The surface that this nanobody covered on its target, a DUF4189 domain-containing protein from Pseudomonadota, had two parts. One was a helical face bearing lysine, arginine and glutamine side chains. The other was a set of strands with aromatic, aliphatic and acidic residues.

Target sequence: METRWGAIATDKESGKVGIFGDMTTRRKAETGAIAQCQRKGGADCKLQLTYYNQCGVLAWGSGKMSTASAPTLEEASELALNECERVGKDCEIFFSDCSYAKKVR

Starting nanobody: QVKLEESGGGLVQAGGSLRLSCAASGSVLDLYDVGWFRQAPGKEREFVADIILSNGNTYYADSVKGRFTIYRDNYKNTVYLQMNSLKPEDTAVYYCNALDKNTLKEYWGQGTQVTVSS

Modelled complex:
């Protein structure tokens, strides 16, 4: 099994998000997420989450943003929503990705 | 190298619909996503929507969410933007954009004009 990486970057001021998954290295996932956030118009994009062989999600509500990773999309979504709603409200899943390991033969 | 060719722009009345197409050719397996940006006269170019090619996930700007749908034809290396409930503020040149997953190089189409009249 070969590791696959994903990352989420955000610019909190503008609300722009980059997500870059299924990469063979952490660096590619992280630089890709930042680049994607910037290309969408983010002026101050920063990494929020890096994950491997699992799913990553971003939840966003009233002034609160949360990320989480977990082995399944359902688990990651629950974790992110619960954290977002702990201090915010009207939270939704804005972005999600699953970057699972790939079998190599 | 990747080449992106847009089509489908035109003049439409408010409330109407248009479908834009972006045909990709060249080393298309190197692409991470394909998306759409737009630029109105005197304004900065803004993100509209994109689709991640490996898993089909889609993302939308708030101003178009619920009205626009991005999807791809796996058969033709073509990405579409279905634009419904069009408003005069949707008037812009729409650009197809793609990002190389290894180099992070961006590719842009030539743009297609969308004009929504009241």
């Amino acid at each position: 099994m070969e590791t696959r990486w994903g990352a989420i970057a955000t610019d909190k001021e503008s609300g722009k998000v980059g997500i870059f998954g299924d990469m063979t290295t952490r660096r590619k996932a992280e630089t890709g997420a930042i680049a994607q956030c910037q290309r969408k118009g983010g002026a101050d994009c920063k990494l929020q989450l890096t994950y491997y062989n699992q799913c990553g999600v971003l939840a966003w509500g009233s002034g609160k943003m949360s990320t989480a990773s977990a082995p399944t999309l359902e688990e990651a979504s629950e974790l992110a929503l619960n954290e977002c709603e702990r201090v915010g409200k009207d939270c939704e899943i804005f972005f999600s990705d699953c970057s699972y390991a790939k079998k190599v033969r | 190298q990747v080449k992106l060719e847009e089509s489908g722009g035109g003049l439409v009345q408010a409330g109407g619909s248009l479908r834009l197409s972006c045909a990709a050719s060249g080393s298309v397996l190197d692409l991470y996503d394909v998306g759409w940006f737009r630029q109105a006269p005197g304004k900065e170019r803004e993100f509209v929507a994109d689709i991640i090619l490996s898993n089909g996930n889609t993302y939308y700007a708030d101003s178009v969410k619920g009205r626009f749908t991005i999807y791809r034809d796996n058969y033709k290396n073509t990405v579409y933007l279905q634009m419904n409930s069009l408003k005069p503020e949707d008037t812009a040149v729409y650009y197809c954009n793609a990002l190389d997953k290894n180099t992070l190089k961006e590719y842009w189409g030539q743009g297609t004009q969308v004009t929504v009249s009241s």

All structures and binding outcomes here were computed, and none was tested experimentally. Residues are numbered sequentially along each chain, without an antibody scheme. Each step modified the reference, meaning the best design so far, and only improvements were carried forward.

In step 1, p.Ser54Gly in CDR2 was predicted to impair binding. The serine had formed a hydrogen bond with the target's Asp22, and the variant could not be placed reliably on the target. Losing the hydroxyl, or making the loop more flexible, may have been responsible.

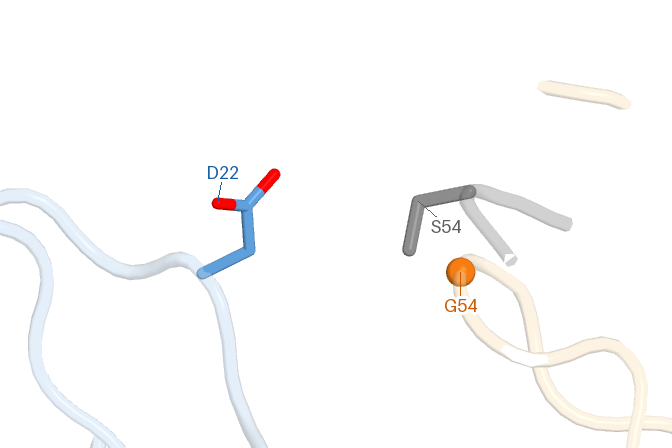
The site of p.Ser54Gly beside target Asp22, with the old side chain in gray, the new one in orange and target residues in blue. The close-ups each come from a single predicted structure, whose polar contacts are dashed; the description keeps to bonds found in a majority of the models.

Step 2, p.Tyr32Phe in CDR1, sent computed binding sharply down. The tyrosine had hydrogen-bonded to the target backbone at Ile19 and Gly21 while resting against Phe20 and Met23. No dependable pose emerged with phenylalanine, which keeps the ring, suggesting that the hydroxyl helped anchor this design.

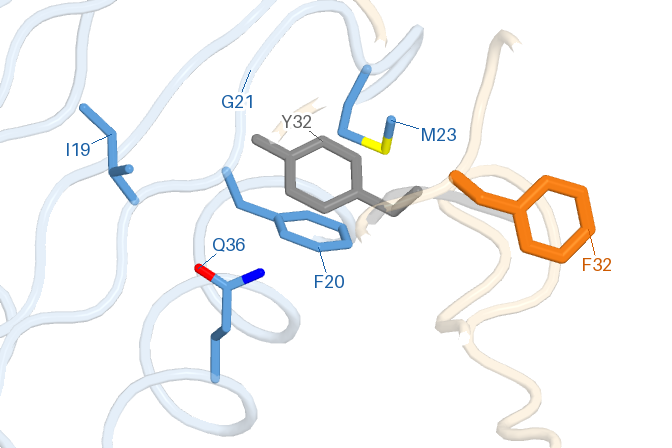
The substitution p.Tyr32Phe among target Ile19, Phe20, Gly21, Met23 and Gln36.

With p.Asp30Glu in CDR1, step 3 left computed binding about the same. Neither acid made a lasting contact with the target, so the extra length probably had little to act on.

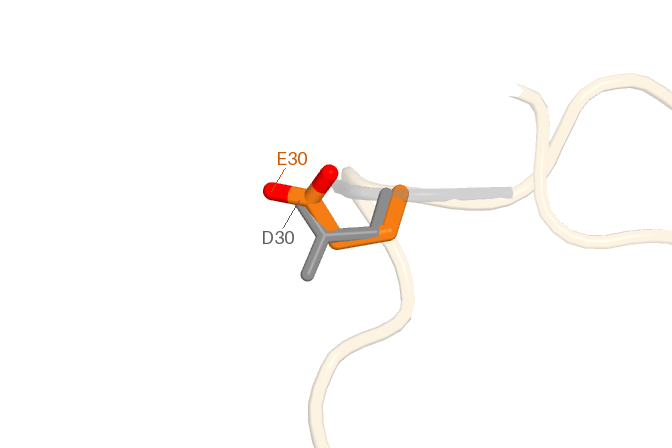
The site of p.Asp30Glu, with no target residue near enough to draw.

Step 4 introduced p.Tyr59Phe in CDR2, and the variant underperformed in silico. The tyrosine had lain against the target's Phe95, whereas the variant's placement was uncertain. Phenylalanine could offer similar packing, so that contact alone did not explain the loss.

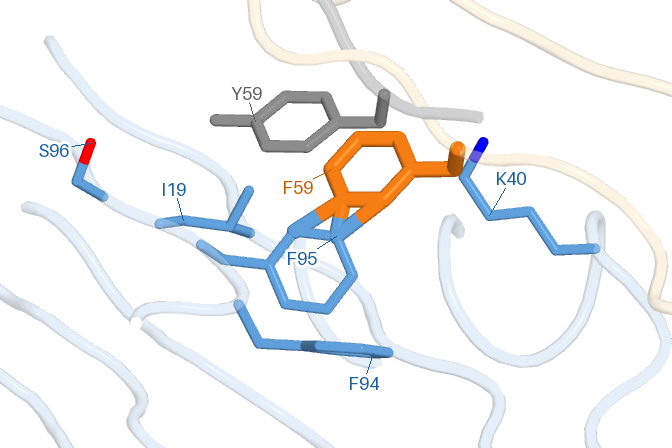
A view of p.Tyr59Phe with target Ile19, Lys40, Phe94, Phe95 and Ser96.

Step 5 combined p.Asp33Arg in CDR1 with p.Leu104Phe in CDR3 and was predicted to impair binding severely. On the target, the aspartate had engaged Gln36 and formed a salt bridge with Arg39, while the leucine had fitted against Phe20, Thr31 and Gly32. The variant had no convincing pose. Charge repulsion or crowding by the ring could each have contributed.

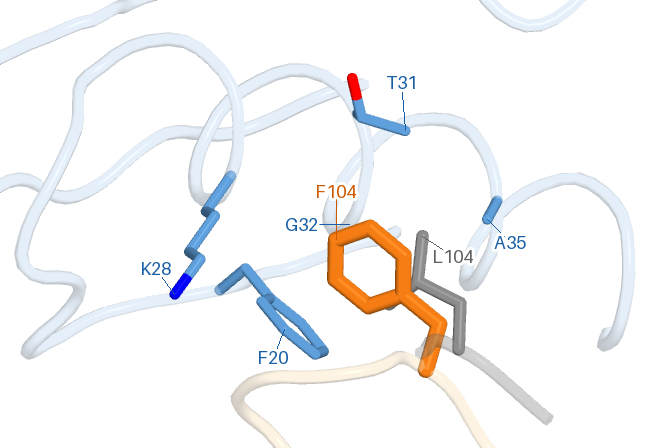
The substitution p.Leu104Phe near target Phe20, Lys28, Thr31, Gly32 and Ala35.

In step 6, p.Asn102Asp in CDR3 was predicted to improve binding. The asparagine had only brushed the target's Lys28, but the similarly sized, negatively charged aspartate formed a salt bridge with it. The binder's Leu99 also gained packing against target Gln36. Either contact may have helped in this setting, and the variant became the reference.

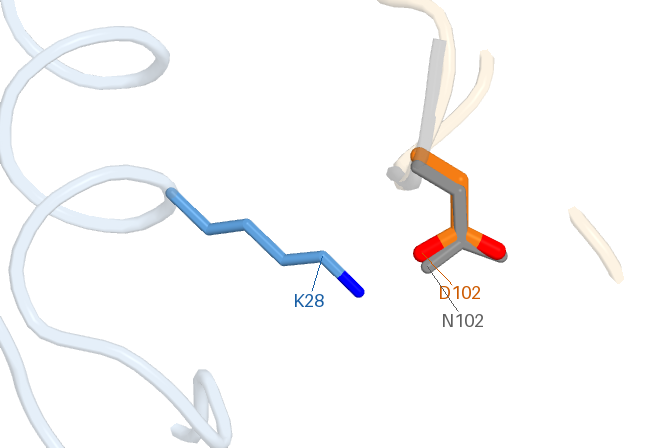
The site of p.Asn102Asp beside target Lys28.

Step 7 paired p.Tyr32Trp with p.Asn97Thr in CDR3, and computed binding went down. Tryptophan lay along the target strand and kept the backbone hydrogen bond to Ile19, but not that to Gly21. Threonine preserved the hydrogen bond to target Arg39. Elsewhere, the binder gained packing on the target's Phe94 and Met23, while its own Asp102 and Glu106 lost their salt bridges. The interface may have shifted, though neither substitution could be singled out.

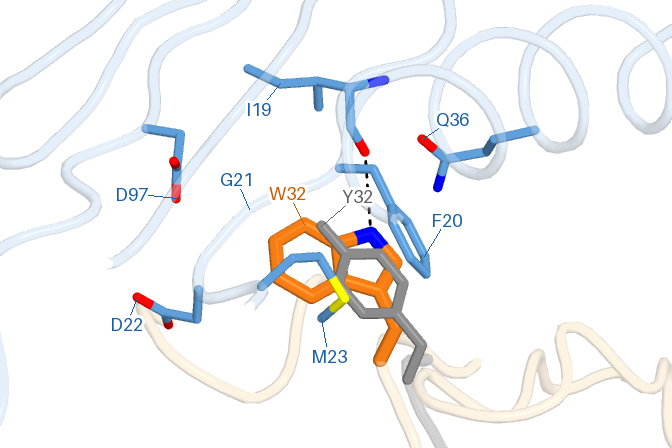
A view of p.Tyr32Trp with target Ile19 through Met23, Gln36 and Asp97.

The variant of step 8, p.Tyr59Ile, was expected to be a weaker binder. In the current reference, the tyrosine touched the target's Ile19 and Phe95 and hydrogen-bonded to its backbone at Ser96. Isoleucine retained only the Phe95 contact. Together with the phenylalanine result, this suggested that the site favored a hydroxyl held at the end of a ring.

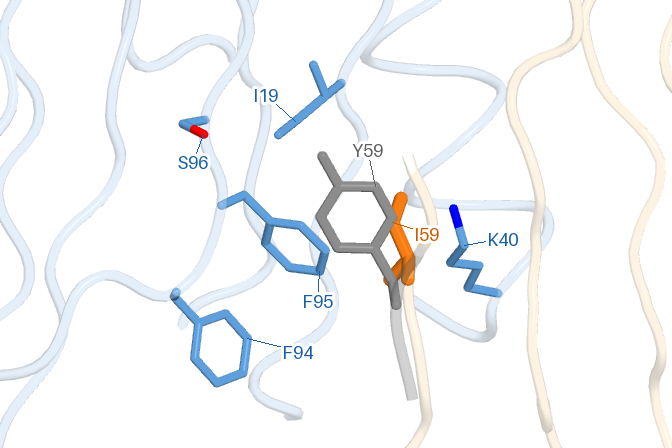
The substitution p.Tyr59Ile near target Ile19, Lys40, Phe94, Phe95 and Ser96.

Step 9 made p.Tyr32Arg and p.Tyr59Asp together, and the design greatly underperformed in silico. Both tyrosines had packed against the target's strands and bonded to their backbone, and without them no reliable pose was found. Charged groups probably suited these partly nonpolar sites poorly, although their separate effects were unknown.

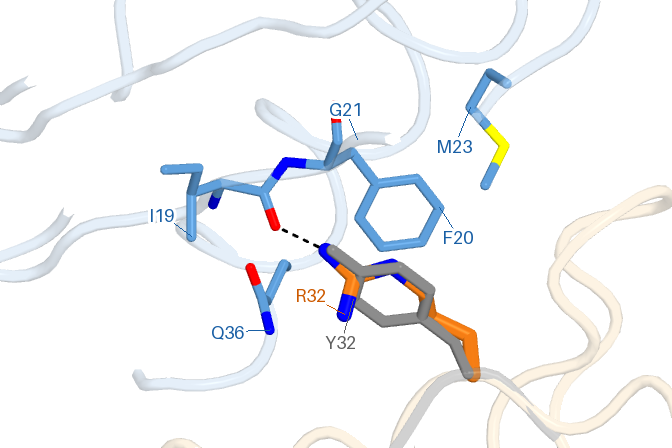
The site of p.Tyr32Arg among target Ile19, Phe20, Gly21, Met23 and Gln36.

With p.Glu106Gln in CDR3, step 10 sent computed binding up. Glutamine still lay against the target's Arg39 but gave up the salt bridge, and the binder's Tyr32 lost its hydrogen bond to target Ile19. These contacts did not explain the gain, although a neutral amide generally costs less to withdraw from water than a carboxylate. The substitution was carried forward.

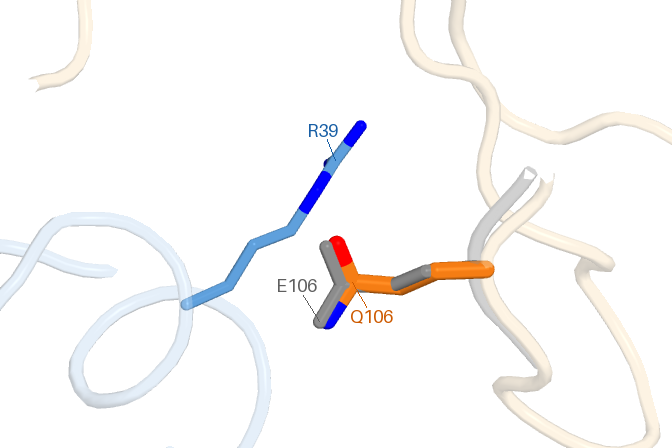
A view of p.Glu106Gln beside target Arg39.

After p.Asp33Glu in step 11, the nanobody was predicted to bind far more weakly. Glutamate kept the polar contacts with the target's Gln36 and Arg39 and added packing on both, and the binder's Tyr32 and Asp50 gained polar contacts. However, binder Leu99 lost its packing on those same helical residues, and binder Tyr59 lost its bond to target Ser96. The longer side chain may have displaced its neighbors despite having the same charge.

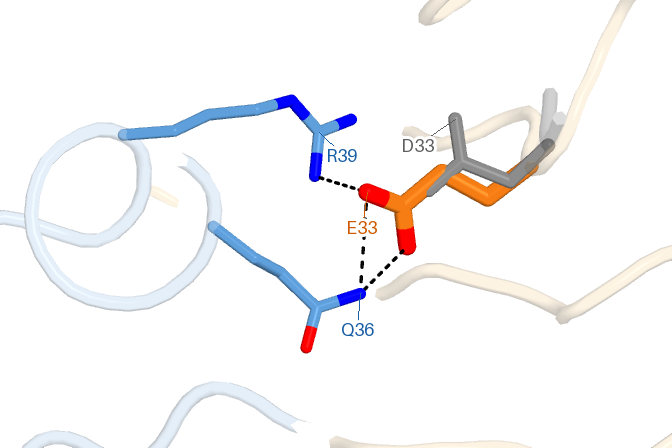
The substitution p.Asp33Glu beside target Gln36 and Arg39.

Step 12 joined p.Val34Ile in CDR1 to p.Lys101Arg in CDR3, and the variant outperformed the reference in silico. Isoleucine just reached the target's Arg39, where valine had made no steady contact. The lysine had grazed target Phe20 and Met23, whereas arginine packed against Phe20 and hydrogen-bonded to the Gly21 backbone.

The binder's Tyr32 lost its hold on that strand, so the arginine appeared to take over its role. Meanwhile, binder Asp33 gained a backbone hydrogen bond to target Arg39, and binder Asp50 engaged both Gln36 and Arg39 of the target. Both substitutions entered the reference, and the credit could not be divided.

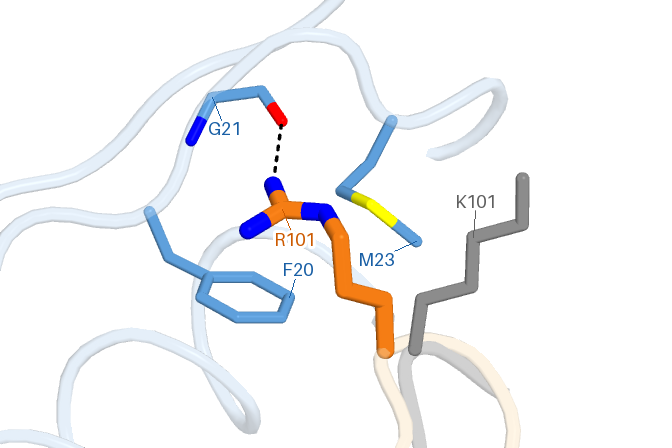
The site of p.Lys101Arg near target Phe20, Gly21 and Met23.

Step 13, the reversion p.Asp102Asn, left predicted binding essentially unchanged. The salt bridge to the target's Lys28 gave way to a glancing contact, implying that the charge mattered less here than in step 6. The reference kept its aspartate.

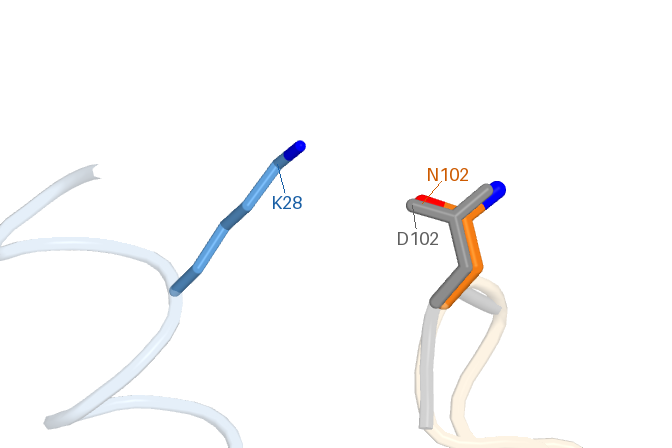
A view of p.Asp102Asn beside target Lys28.

In step 14, p.Val28Thr in CDR1 performed much like the reference in silico. Neither side chain contacted the target steadily, which probably explained the tolerance for added polarity.

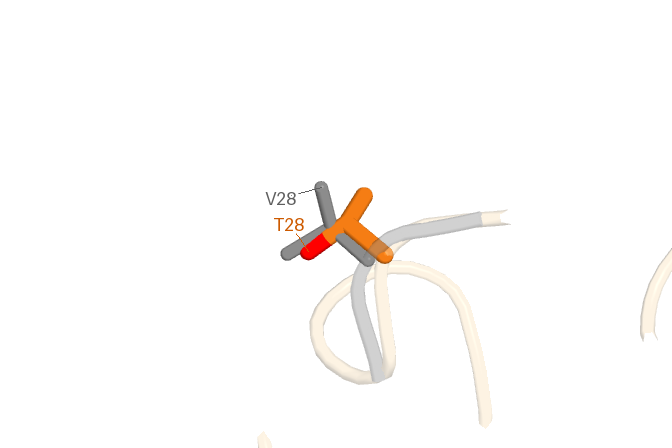
The site of p.Val28Thr, with no target residue within drawing range.

Step 15 brought p.Ile52Val and p.Asn57Arg into CDR2, and computed binding held about level. Valine lost the isoleucine's faint contact with the target's Gln36. Arginine leaned on target Asp97, where asparagine had only skimmed Ser96 and Asp97. The effects may have been small or may have offset each other.

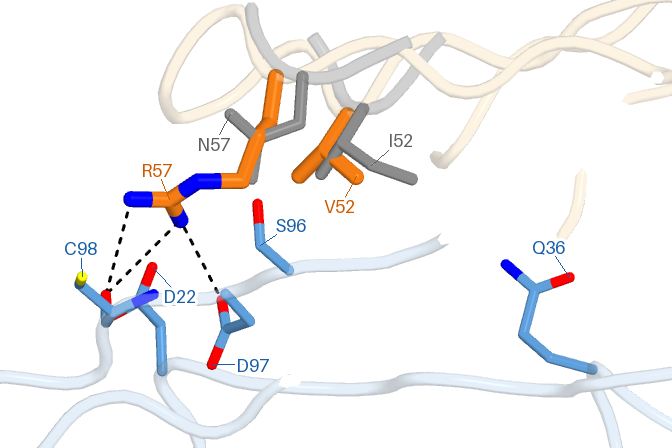
The substitutions p.Asn57Arg and p.Ile52Val with target Asp22, Gln36, Ser96, Asp97 and Cys98.

The substitution in step 16, p.Asn55Arg in CDR2, made no appreciable difference to predicted binding. Asparagine had scarcely reached the target's Asp22 and Asp97, while arginine formed salt bridges with both and a hydrogen bond to the target backbone at Cys98. The cost of desolvating and ordering a long side chain may have cancelled these gains.

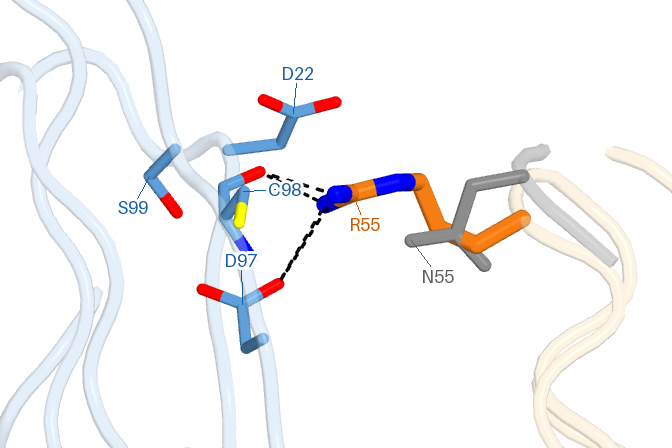
A view of p.Asn55Arg with target Asp22, Asp97, Cys98 and Ser99.

Step 17 combined p.Gly35Val in CDR1 with p.Asp102Gly, giving what was expected to be a much weaker binder. Valine pressed on the target's Arg39, which glycine had hardly touched, and the salt bridge to target Lys28 disappeared. The binder's Asp33 and Asp50 lost the contacts gained in step 12, although its Tyr32 returned to the strand. Since that salt bridge had been dispensable in step 13, crowding at Arg39 was a plausible cause, but a more flexible CDR3 could not be excluded.

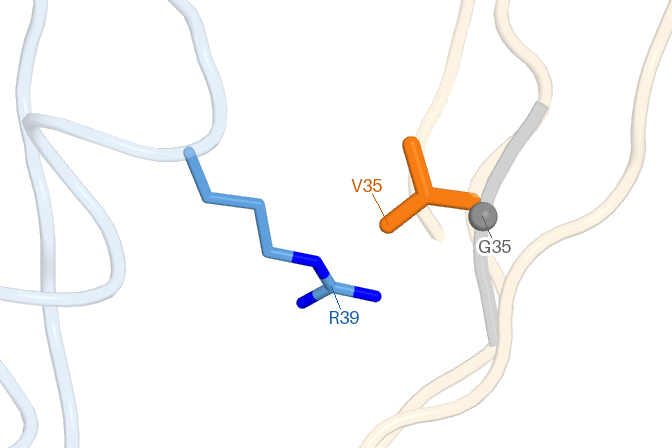
The substitution p.Gly35Val beside target Arg39.

With p.Leu99Glu and p.Arg101Tyr in CDR3, step 18 drove computed binding steeply down. The leucine had covered the target's Gln36 and Arg39, and the arginine had held its Phe20 and Gly21. The variant could not be positioned with confidence. Burying a charge, losing the backbone bond, or both may have been to blame.

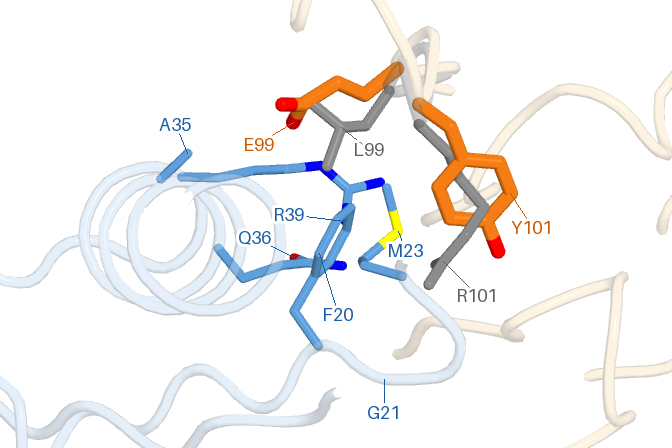
The p.Leu99Glu and p.Arg101Tyr variant laid onto the earlier design's pose, with target Phe20, Gly21, Met23, Ala35, Gln36 and Arg39.

In step 19, p.Leu53Met in CDR2 and p.Lys105Glu in CDR3 roughly matched the reference in silico. Neither position had a persistent target contact before or after, probably why even a charge reversal was tolerated.

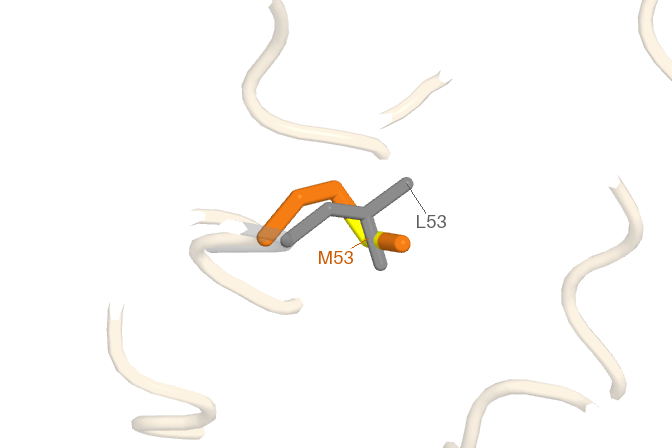
The site of p.Leu53Met, with no target residue close enough to show.

The best design overall was that of step 12, carrying p.Val34Ile, p.Lys101Arg, p.Asn102Asp and p.Glu106Gln. It was predicted to bind far more tightly than the starting nanobody, and its interface was modeled with confidence.

Final sequence: QVKLEESGGGLVQAGGSLRLSCAASGSVLDLYDIGWFRQAPGKEREFVADIILSNGNTYYADSVKGRFTIYRDNYKNTVYLQMNSLKPEDTAVYYCNALDRDTLKQYWGQGTQVTVSS

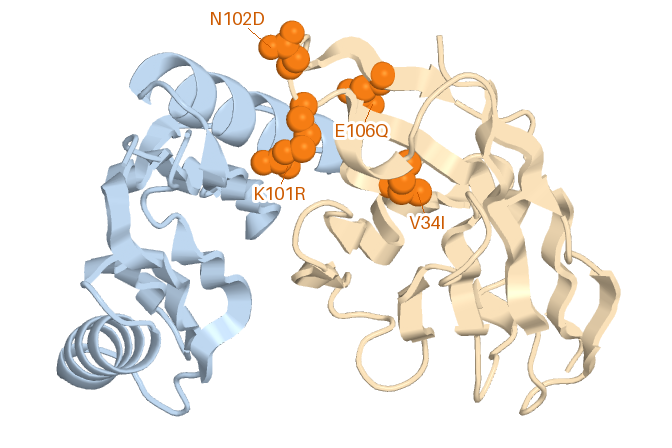
The whole final complex, with the target in pale blue, the binder in pale orange and side chains that differ from the start as orange spheres.

The predictions favored a binder that closely surrounded the target's Gln36, Arg39 and Lys40. On the binder, this meant short acids at Asp33 and Asp50, a hydrogen-bonding group at Asn97, nonpolar packing from Leu99 and the framework residues Phe37 and Phe47, and a neutral amide at Gln106. Its Leu104 spanned the helix and target Phe20, while an acid facing target Lys28 helped in one setting and was dispensable in another.

On the target's strands, the predictions favored side chains that both packed and hydrogen-bonded to the backbone: the binder's Tyr59, and its Tyr32 or, later, Arg101. They argued against replacing those tyrosines or lengthening Asp33. Paired substitutions also cautioned, less decisively, against bulk at binder positions 35 and 104, a positive charge at 33, an acid at 99 and the loss of Arg101. Extra salt bridges from CDR2 and changes away from the interface brought no predicted benefit.